# Refining a nanobody against a SpoIIAA-like protein

The site on this SpoIIAA-like protein from Hymenobacter poses a mixed chemical problem. Its helical part sets aliphatic side chains and a tyrosine beside an arginine and a glutamate, and a neighboring strand adds more polar and aromatic groups. A binder has to cover the greasy surface without stranding charges or hydrogen-bonding groups away from water.

Target sequence: MTPVFANDAGELLAHPAGYALLRYRPGATDVEALAALLTRMGRLLVQRRWSYLLSDALELPTLPPACKDWMVTEWIGGRIERPPVVHVAVVQPAAVLARLSTYEMQAQAQGRTRYYHFADEPAAHAFVVARLGG

Starting nanobody (VHH): EVQLVESGGGLVQPGGSLRLSCAASGFTFSSSEMHWVRQAPGKGLEWIGRIDDSGSTDYAPSLKSLVTISRDNSKNTLYLQMNSLRAEDTATYYCVRRGVGEDGNGLVHWGQGTTVTVSS

Folding the sequences together gives this model.
């Protein structure tokens, strides 16, 4: 895997199978760090012409309102550079309140972002590889 | 439209018990995962527990011996039984729905809450 970007909110990698890998960190409570991370993720997907993202949210905290608002308006709403449709294999947050919050945000995707939920990265990876390679 | 209406809140003495109800409409209640969440004044949200469509329950470890979640699918009603109440249990209690299967899988809805005050 090739590192692309990292900050307190997480790390972004280019996976050799042809998808973006995003791992959140507990520091994903800072809206500026989160915005920088997700903006770089959108750019990676466009530059590589990729439509699959593995989003590892296992350590994602319950997001403050500013972070949730940013994700809904900018990432989900498509105001940052990103492909028109992205398939996201999500490793769900361990914390129940964080998991409920991600469901609330995902409900606003309206076809631009399609979500598939998994307990761990190996399961999410297997799904993405099957979709990419057949 | 999805509606979740909590009731049964009020003033209760320390050591007392209280049962909260959540009346549900606008979705298939029997196939939904239901949660109770509370928020004490000036504090963050605290997850209490959940009950799935099979009736299986899971609770926050600190509350496991003090609360019981149940559901009555024939009445579209979720319940929270709370025992041995303390001042720190003073909070607004919210009913939360997560859709499962074909009836809005993954969609989350919140009630407006009912307030419990534990005071001597």
């Amino acid at each position: 895997m090739t590192p692309v970007f990292a900050n307190d909110a997480g790390e972004l990698l280019a996976h050799p199978a042809g998808y973006a890998l995003l791992r959140y960190r507990p520091g994903a409570t800072d809206v500026e760090a989160l915005a920088a991370l997700l903006t770089r993720m959108g750019r990676l997907l466009v530059q590589r012409r990729w439509s699959y993202l593995l989003s590892d949210a296992l350590e994602l905290p319950t997001l403050p309102p500013a972070c949730k608002d940013w994700m809904v308006t900018e990432w989900i709403g498509g105001r940052i550079e990103r492909p028109p449709v992205v398939h996201v294999a999500v490793v769900q947050p361990a914390a129940v309140l964080a998991r409920l919050s991600t469901y609330e945000m995902q409900a606003q995707a309206q076809g631009r972002t399609r979500y598939y939920h998994f307990a761990d990265e190996p399961a999410a990876h297997a799904f993405v590889v099957a979709r990419l390679g057949g | 439209e999805v509606q979740l209406v909590e009731s049964g809140g009020g003033l209760v003495q320390p050591g007392g018990s209280l049962r909260l109800s959540c009346a549900a409409s606008g979705f298939t209640f029997s196939s939904s995962e239901m949660h109770w969440v509370r928020q004490a004044p000036g504090k963050g949200l605290e997850w209490i527990g959940r009950i799935d469509d099979s009736g299986s329950t899971d609770y926050a470890p600190s509350l496991k011996s003090l609360v019981t979640i149940s559901r009555d699918n024939s009445k579209n009603t979720l319940y929270l039984q709370m025992n041995s109440l303390r001042a720190e249990d003073t909070a607004t209690y919210y009913c939360v729905r997560r859709g499962v299967g074909e009836d809005g899988n993954g969609l989350v809805h919140w009630g407006q809450g009912t307030t419990v005050t534990v005071s001597s």

All structures and binding effects here are computed, not measured, and may be mistaken. Residues are numbered sequentially along each chain, not by an antibody scheme. Each variant is made from the current lead, the best design so far, and compared with it.

At the start, the binder's framework residues Val37 and Trp47 cover target Leu97, with Trp47 also against target Val96, while binder Trp110 hydrogen-bonds to target Glu104.

## 1. H35I

The mutation H35I, in the binder's CDR1 loop, is predicted to be harmful. His35 rests against target Leu100, so isoleucine might seem a natural partner. However, the variant cannot be placed reliably on the target, which leaves no new contacts to explain the result. His35 stays.

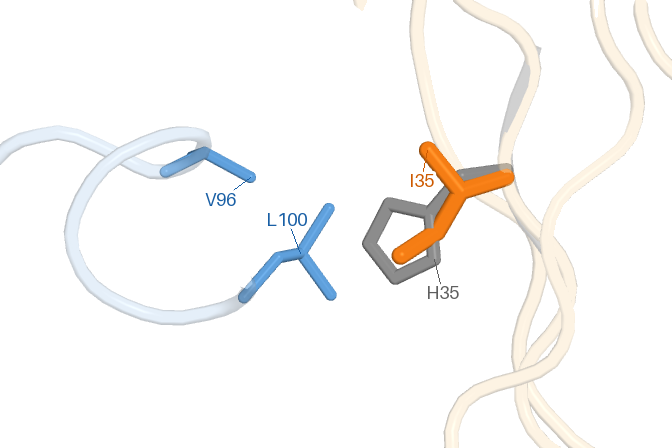
H35I laid onto the earlier design's pose near target Val96 and Leu100, with the old side chain gray, the new one orange and target residues blue. These views use one predicted model apiece and draw its polar contacts as dashes; the text goes by what most predictions agree on, which may be fewer bonds.

## 2. V108I

With V108I in CDR3, the variant scores below the current lead. Binder Val108 sits against target Tyr103 and Glu104. Isoleucine adds only a methylene group, yet no dependable binding arrangement emerges. Space may be tight here, and the valine is kept.

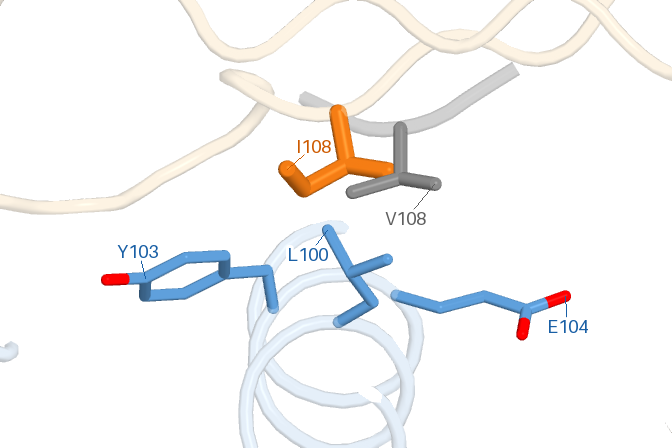
V108I beside target Leu100, Tyr103 and Glu104.

## 3. H35L

Back in CDR1, the H35L variant is predicted to bind worse. As with isoleucine, replacing the histidine that lies against target Leu100 leaves the complex uncertain. Neither aliphatic residue stands in for it, which suggests that the flat shape or polarity of the ring matters. The starting design remains the current lead.

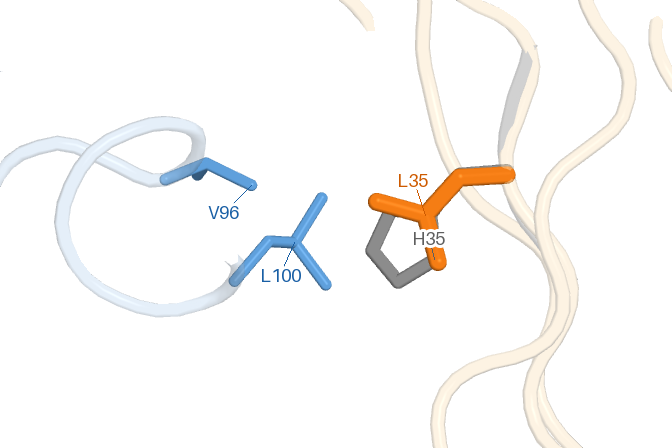
H35L superimposed on the earlier design's pose, with target Val96 and Leu100.

## 4. R50V

R50V, in CDR2, is predicted to be helpful. Binder Arg50 holds its positive charge close to target Arg99, whereas the small, neutral valine makes no lasting contact with the target. The likely benefit is relief from repulsion, so a mutation need not add a contact to be useful. This variant becomes the current lead.

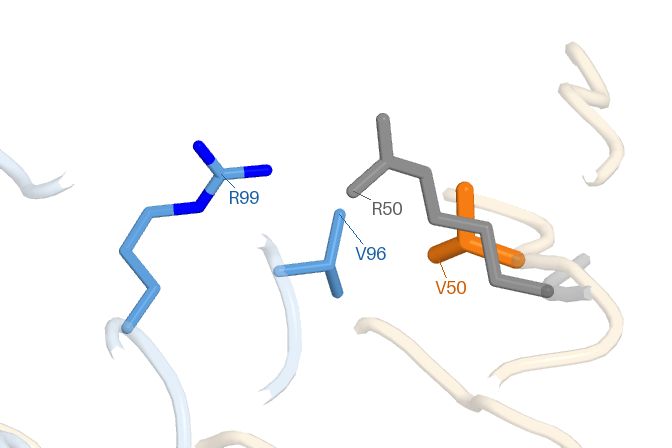
R50V with target Val96 and Arg99.

## 5. S31E and R98L

Combining S31E in CDR1 with R98L in CDR3 gives a variant that scores far above the current lead. Binder position 31 has no persistent target contact before or after. At position 98, leucine gives up arginine's hydrogen bond to target Tyr103 but still lies against that ring and target Leu100.

Elsewhere, binder Glu33 gains a salt bridge with target Arg99, and the backbones of binder Gly106 and target Ala107 form a hydrogen bond, while binder His35 loses its packing against target Leu100. Both mutations make the binder less positive, which may suit a site bearing Arg99, and leucine matches its nonpolar neighbors. Their contributions cannot be separated, and both are carried forward.

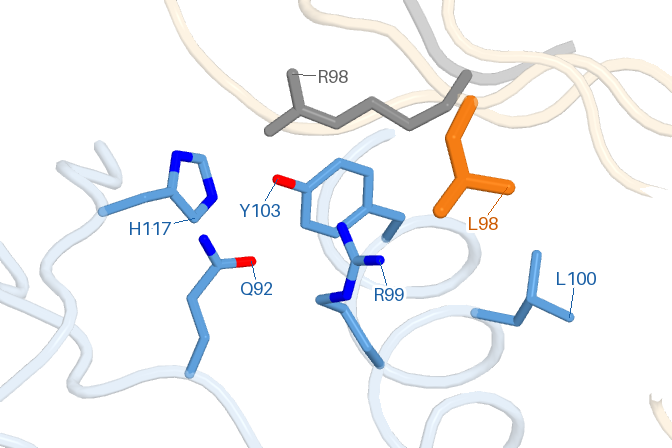
R98L among target Gln92, Arg99, Leu100, Tyr103 and His117.

## 6. L98I and G106A

Together, the CDR3 mutations L98I and G106A are predicted to be very harmful. Binder Ile98 still meets target Leu100 and Tyr103. Binder Ala106 now leans on that tyrosine, but the backbone hydrogen bonds that glycine makes to target Gln106 and Ala107 are gone.

Binder Asn105 also loses its hold on target Gln106, and binder Glu33 loses its salt bridge. A shifted loop could explain this, though the pair alone cannot show which mutation is responsible. Neither is kept.

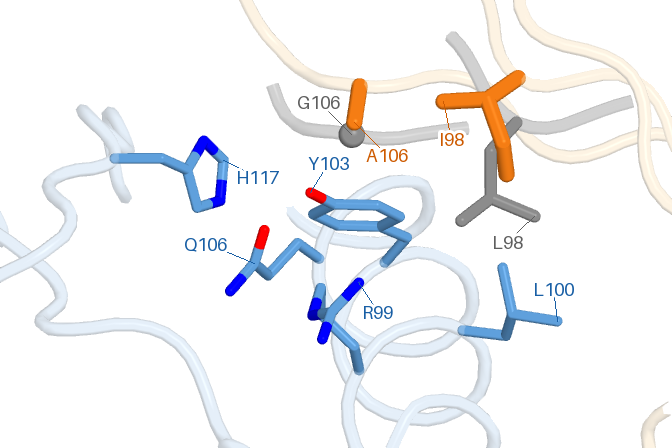
L98I and G106A with target Arg99, Leu100, Tyr103, Gln106 and His117.

## 7. G106E

The G106E variant is predicted to bind much worse. In the current lead, this CDR3 glycine brings its backbone within hydrogen-bonding distance of target Gln106 and Ala107. With glutamate, no trustworthy complex is found. Such a close approach may leave little room for a side chain, or need backbone angles that favor glycine, and either would fit the alanine variant too. Gly106 stays.

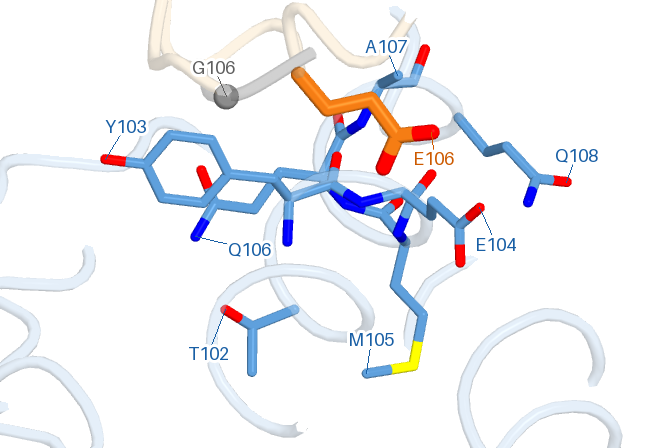
G106E laid onto the earlier design's pose, alongside target residues Thr102 through Gln108.

## 8. G104R

G104R, also in CDR3, scores far below the current lead. Binder Gly104 only grazes target Tyr115 and His117, and the arginine variant has no well-defined placement, so contacts explain little. Glycine may let the loop turn, or the added positive charge may be unwelcome. The mutation is dropped.

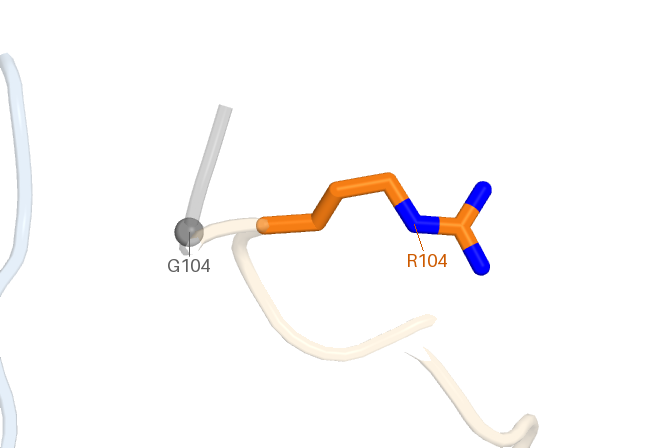
G104R, with no target residue close enough to be drawn.

## 9. L107W

Enlarging a CDR3 side chain with L107W is predicted to be harmful. Binder Leu107 brushes target Tyr103 and Ala107, while tryptophan manages only a glancing contact with the tyrosine. Meanwhile, binder Asn105 loses its packing against target Gln106 and its hydrogen bonds to the backbone of target Gln106 and Thr113. The bulky ring seems to disturb the loop without offering anything in return, so leucine remains.

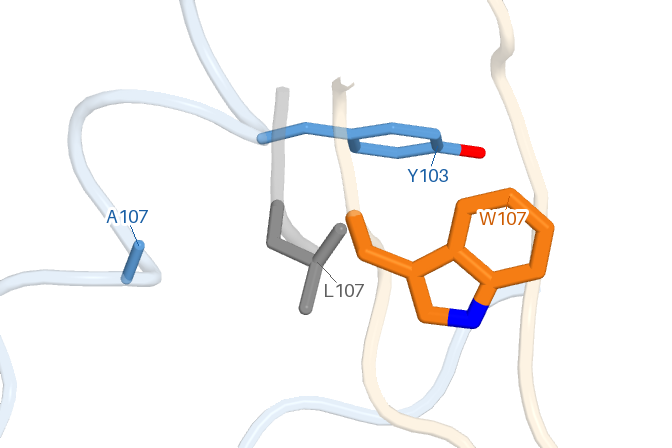
L107W near target Tyr103 and Ala107.

## 10. L98I

On its own, L98I scores below the current lead and is set aside. Both isomers lie against target Leu100 and Tyr103, so the contact partners do not explain the difference. Isoleucine branches next to the backbone and may fit less comfortably. The loss is smaller than in variant 6, suggesting that G106A adds damage of its own there.

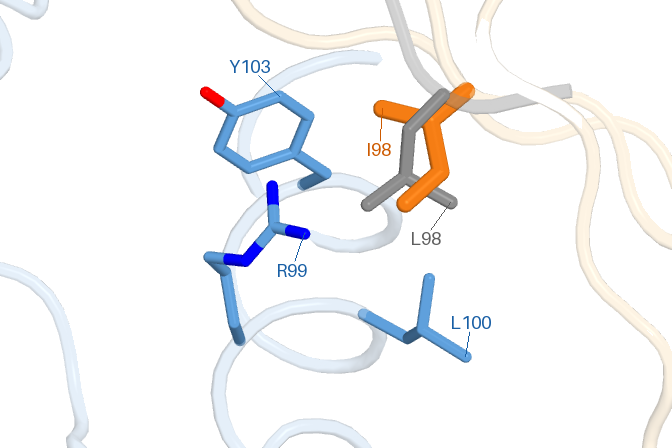
L98I with target Arg99, Leu100 and Tyr103.

## 11. L98M

At the same CDR3 position, the L98M variant is predicted to bind better. Methionine preserves the packing against target Leu100 and Tyr103 and extends it to target Arg99. Its flexible, unbranched chain probably follows this surface better than leucine or isoleucine, offering reach without the original arginine's charge. Met98 joins Glu31 and Val50 in the current lead.

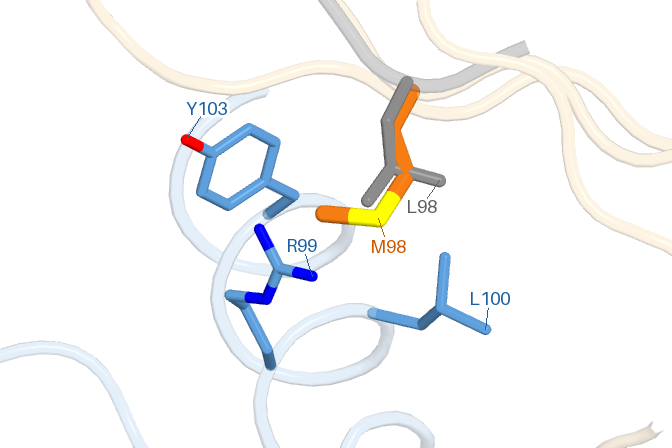
L98M with target Arg99, Leu100 and Tyr103.

## 12. N105T

N105T, in CDR3, is predicted to be strongly harmful. Binder Asn105 hydrogen-bonds to the backbone of target Gln106, Thr113 and Tyr115, and nestles against Gln106 and Tyr115. Threonine merely skims target Gln106, Tyr115 and His117. Its shorter side chain apparently cannot bridge helix and strand as the amide does.

The wider interface shifts too. Binder His35 and Met98 gain packing against target Val96, and the backbone of binder Gly99 bonds to target Tyr103. In exchange, binder Val37, Met98 and Gly106 lose their respective contacts with target Leu97, Arg99 and Ala107. Asparagine is retained.

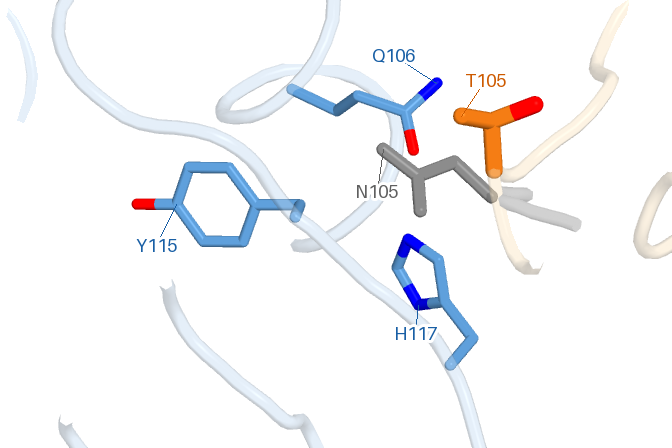
N105T with target Gln106, Tyr115 and His117, the old binder laid onto the new pose.

## 13. V108E

With V108E, the nanobody is predicted to bind far worse. In the current lead, CDR3 residue Val108 fits against target Leu100, Tyr103 and Glu104. The variant yields no reliable structure of the complex, but glutamate would plausibly bring a charge against nonpolar surface and close to another acid. Valine stays.

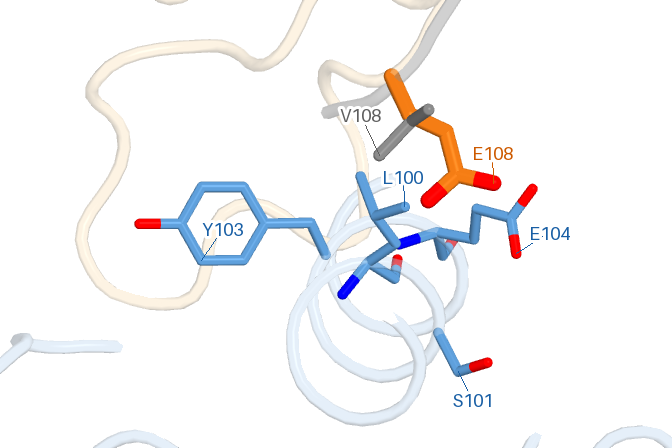
V108E superimposed on the earlier design's pose, with target Leu100, Ser101, Tyr103 and Glu104.

## 14. V96I

At the base of the binder's CDR3, V96I scores far below the current lead. Valine only just reaches target Leu100, and isoleucine packs against it. Binder Met98 also gains contact with target Val96, while target His117 picks up packing from binder Val100 and a backbone hydrogen bond with binder Gly104.

However, binder Val37 parts from target Leu97, and binder Asn105 loses its bonds to the backbone of target Gln106 and Thr113. These losses overlap with those of N105T and appear to outweigh the new contacts. The mutation is not kept.

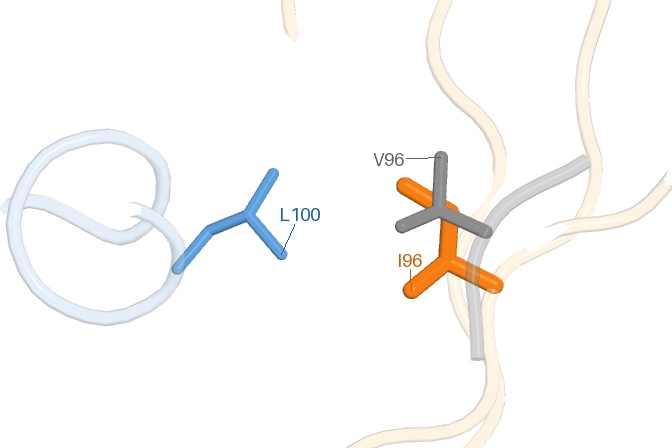
V96I next to target Leu100.

## 15. H35L and M98D

Pairing H35L in CDR1 with M98D in CDR3 is predicted to be very harmful. In the current lead, binder His35 lightly touches target Val96 and Arg99, while binder Met98 lies across target Arg99, Leu100 and Tyr103. The variant cannot be positioned with confidence. A short, charged aspartate seems a poor substitute for methionine, but H35L is already unfavorable in the starting design, so the blame may be shared. Neither mutation is adopted.

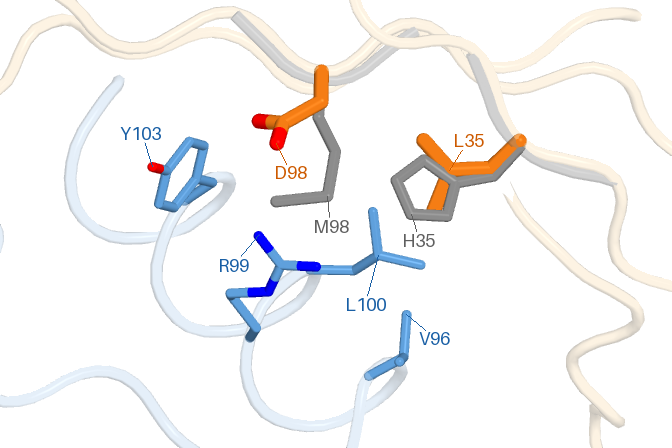
M98D and H35L laid onto the earlier design's pose, with target Val96, Arg99, Leu100 and Tyr103.

## The resulting design and what the target wants

The best design is variant 11, which carries S31E, R50V and R98M relative to the start and is predicted to bind far better, with a confidently modelled interface.

Final sequence: EVQLVESGGGLVQPGGSLRLSCAASGFTFSESEMHWVRQAPGKGLEWIGVIDDSGSTDYAPSLKSLVTISRDNSKNTLYLQMNSLRAEDTATYYCVRMGVGEDGNGLVHWGQGTTVTVSS

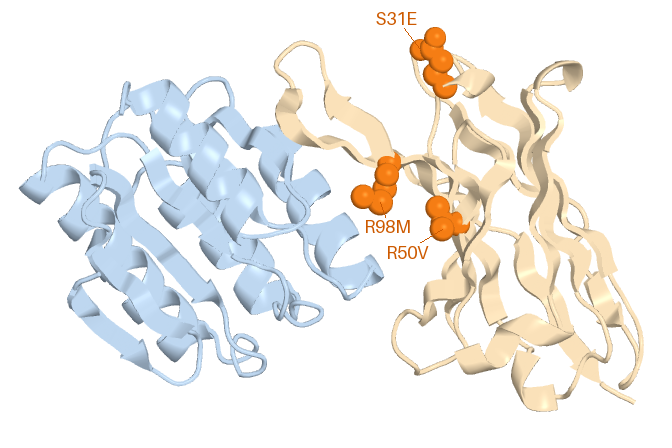
The whole final complex, with the target pale blue, the binder pale orange and side chains that differ from the start as orange spheres.

The predictions favor closely fitted nonpolar side chains over the target's helical surface. Binder Val37 and Trp47 cover the patch formed by target Val96 and Leu97, while a flexible methionine at binder position 98 and a compact valine at 108 meet target Leu100 and Tyr103. Near target Arg99, they favor an acidic partner, binder Glu33, and a neutral residue in place of arginine at binder position 50.

Hydrogen bonds complete the modelled interface. Binder Trp110 bonds to target Glu104, and the backbone of binder Asp103 to target Arg114. Within CDR3, the predictions favor asparagine at 105 to engage the target backbone, flanked by glycines at 104 and 106.

They disfavor aliphatic replacements for binder His35, isoleucine at 98, extra bulk at 96, 107 or 108, and an acid at 108. They also disfavor new packing that comes at the expense of the hydrogen bonds made by binder Asn105 and Gly106.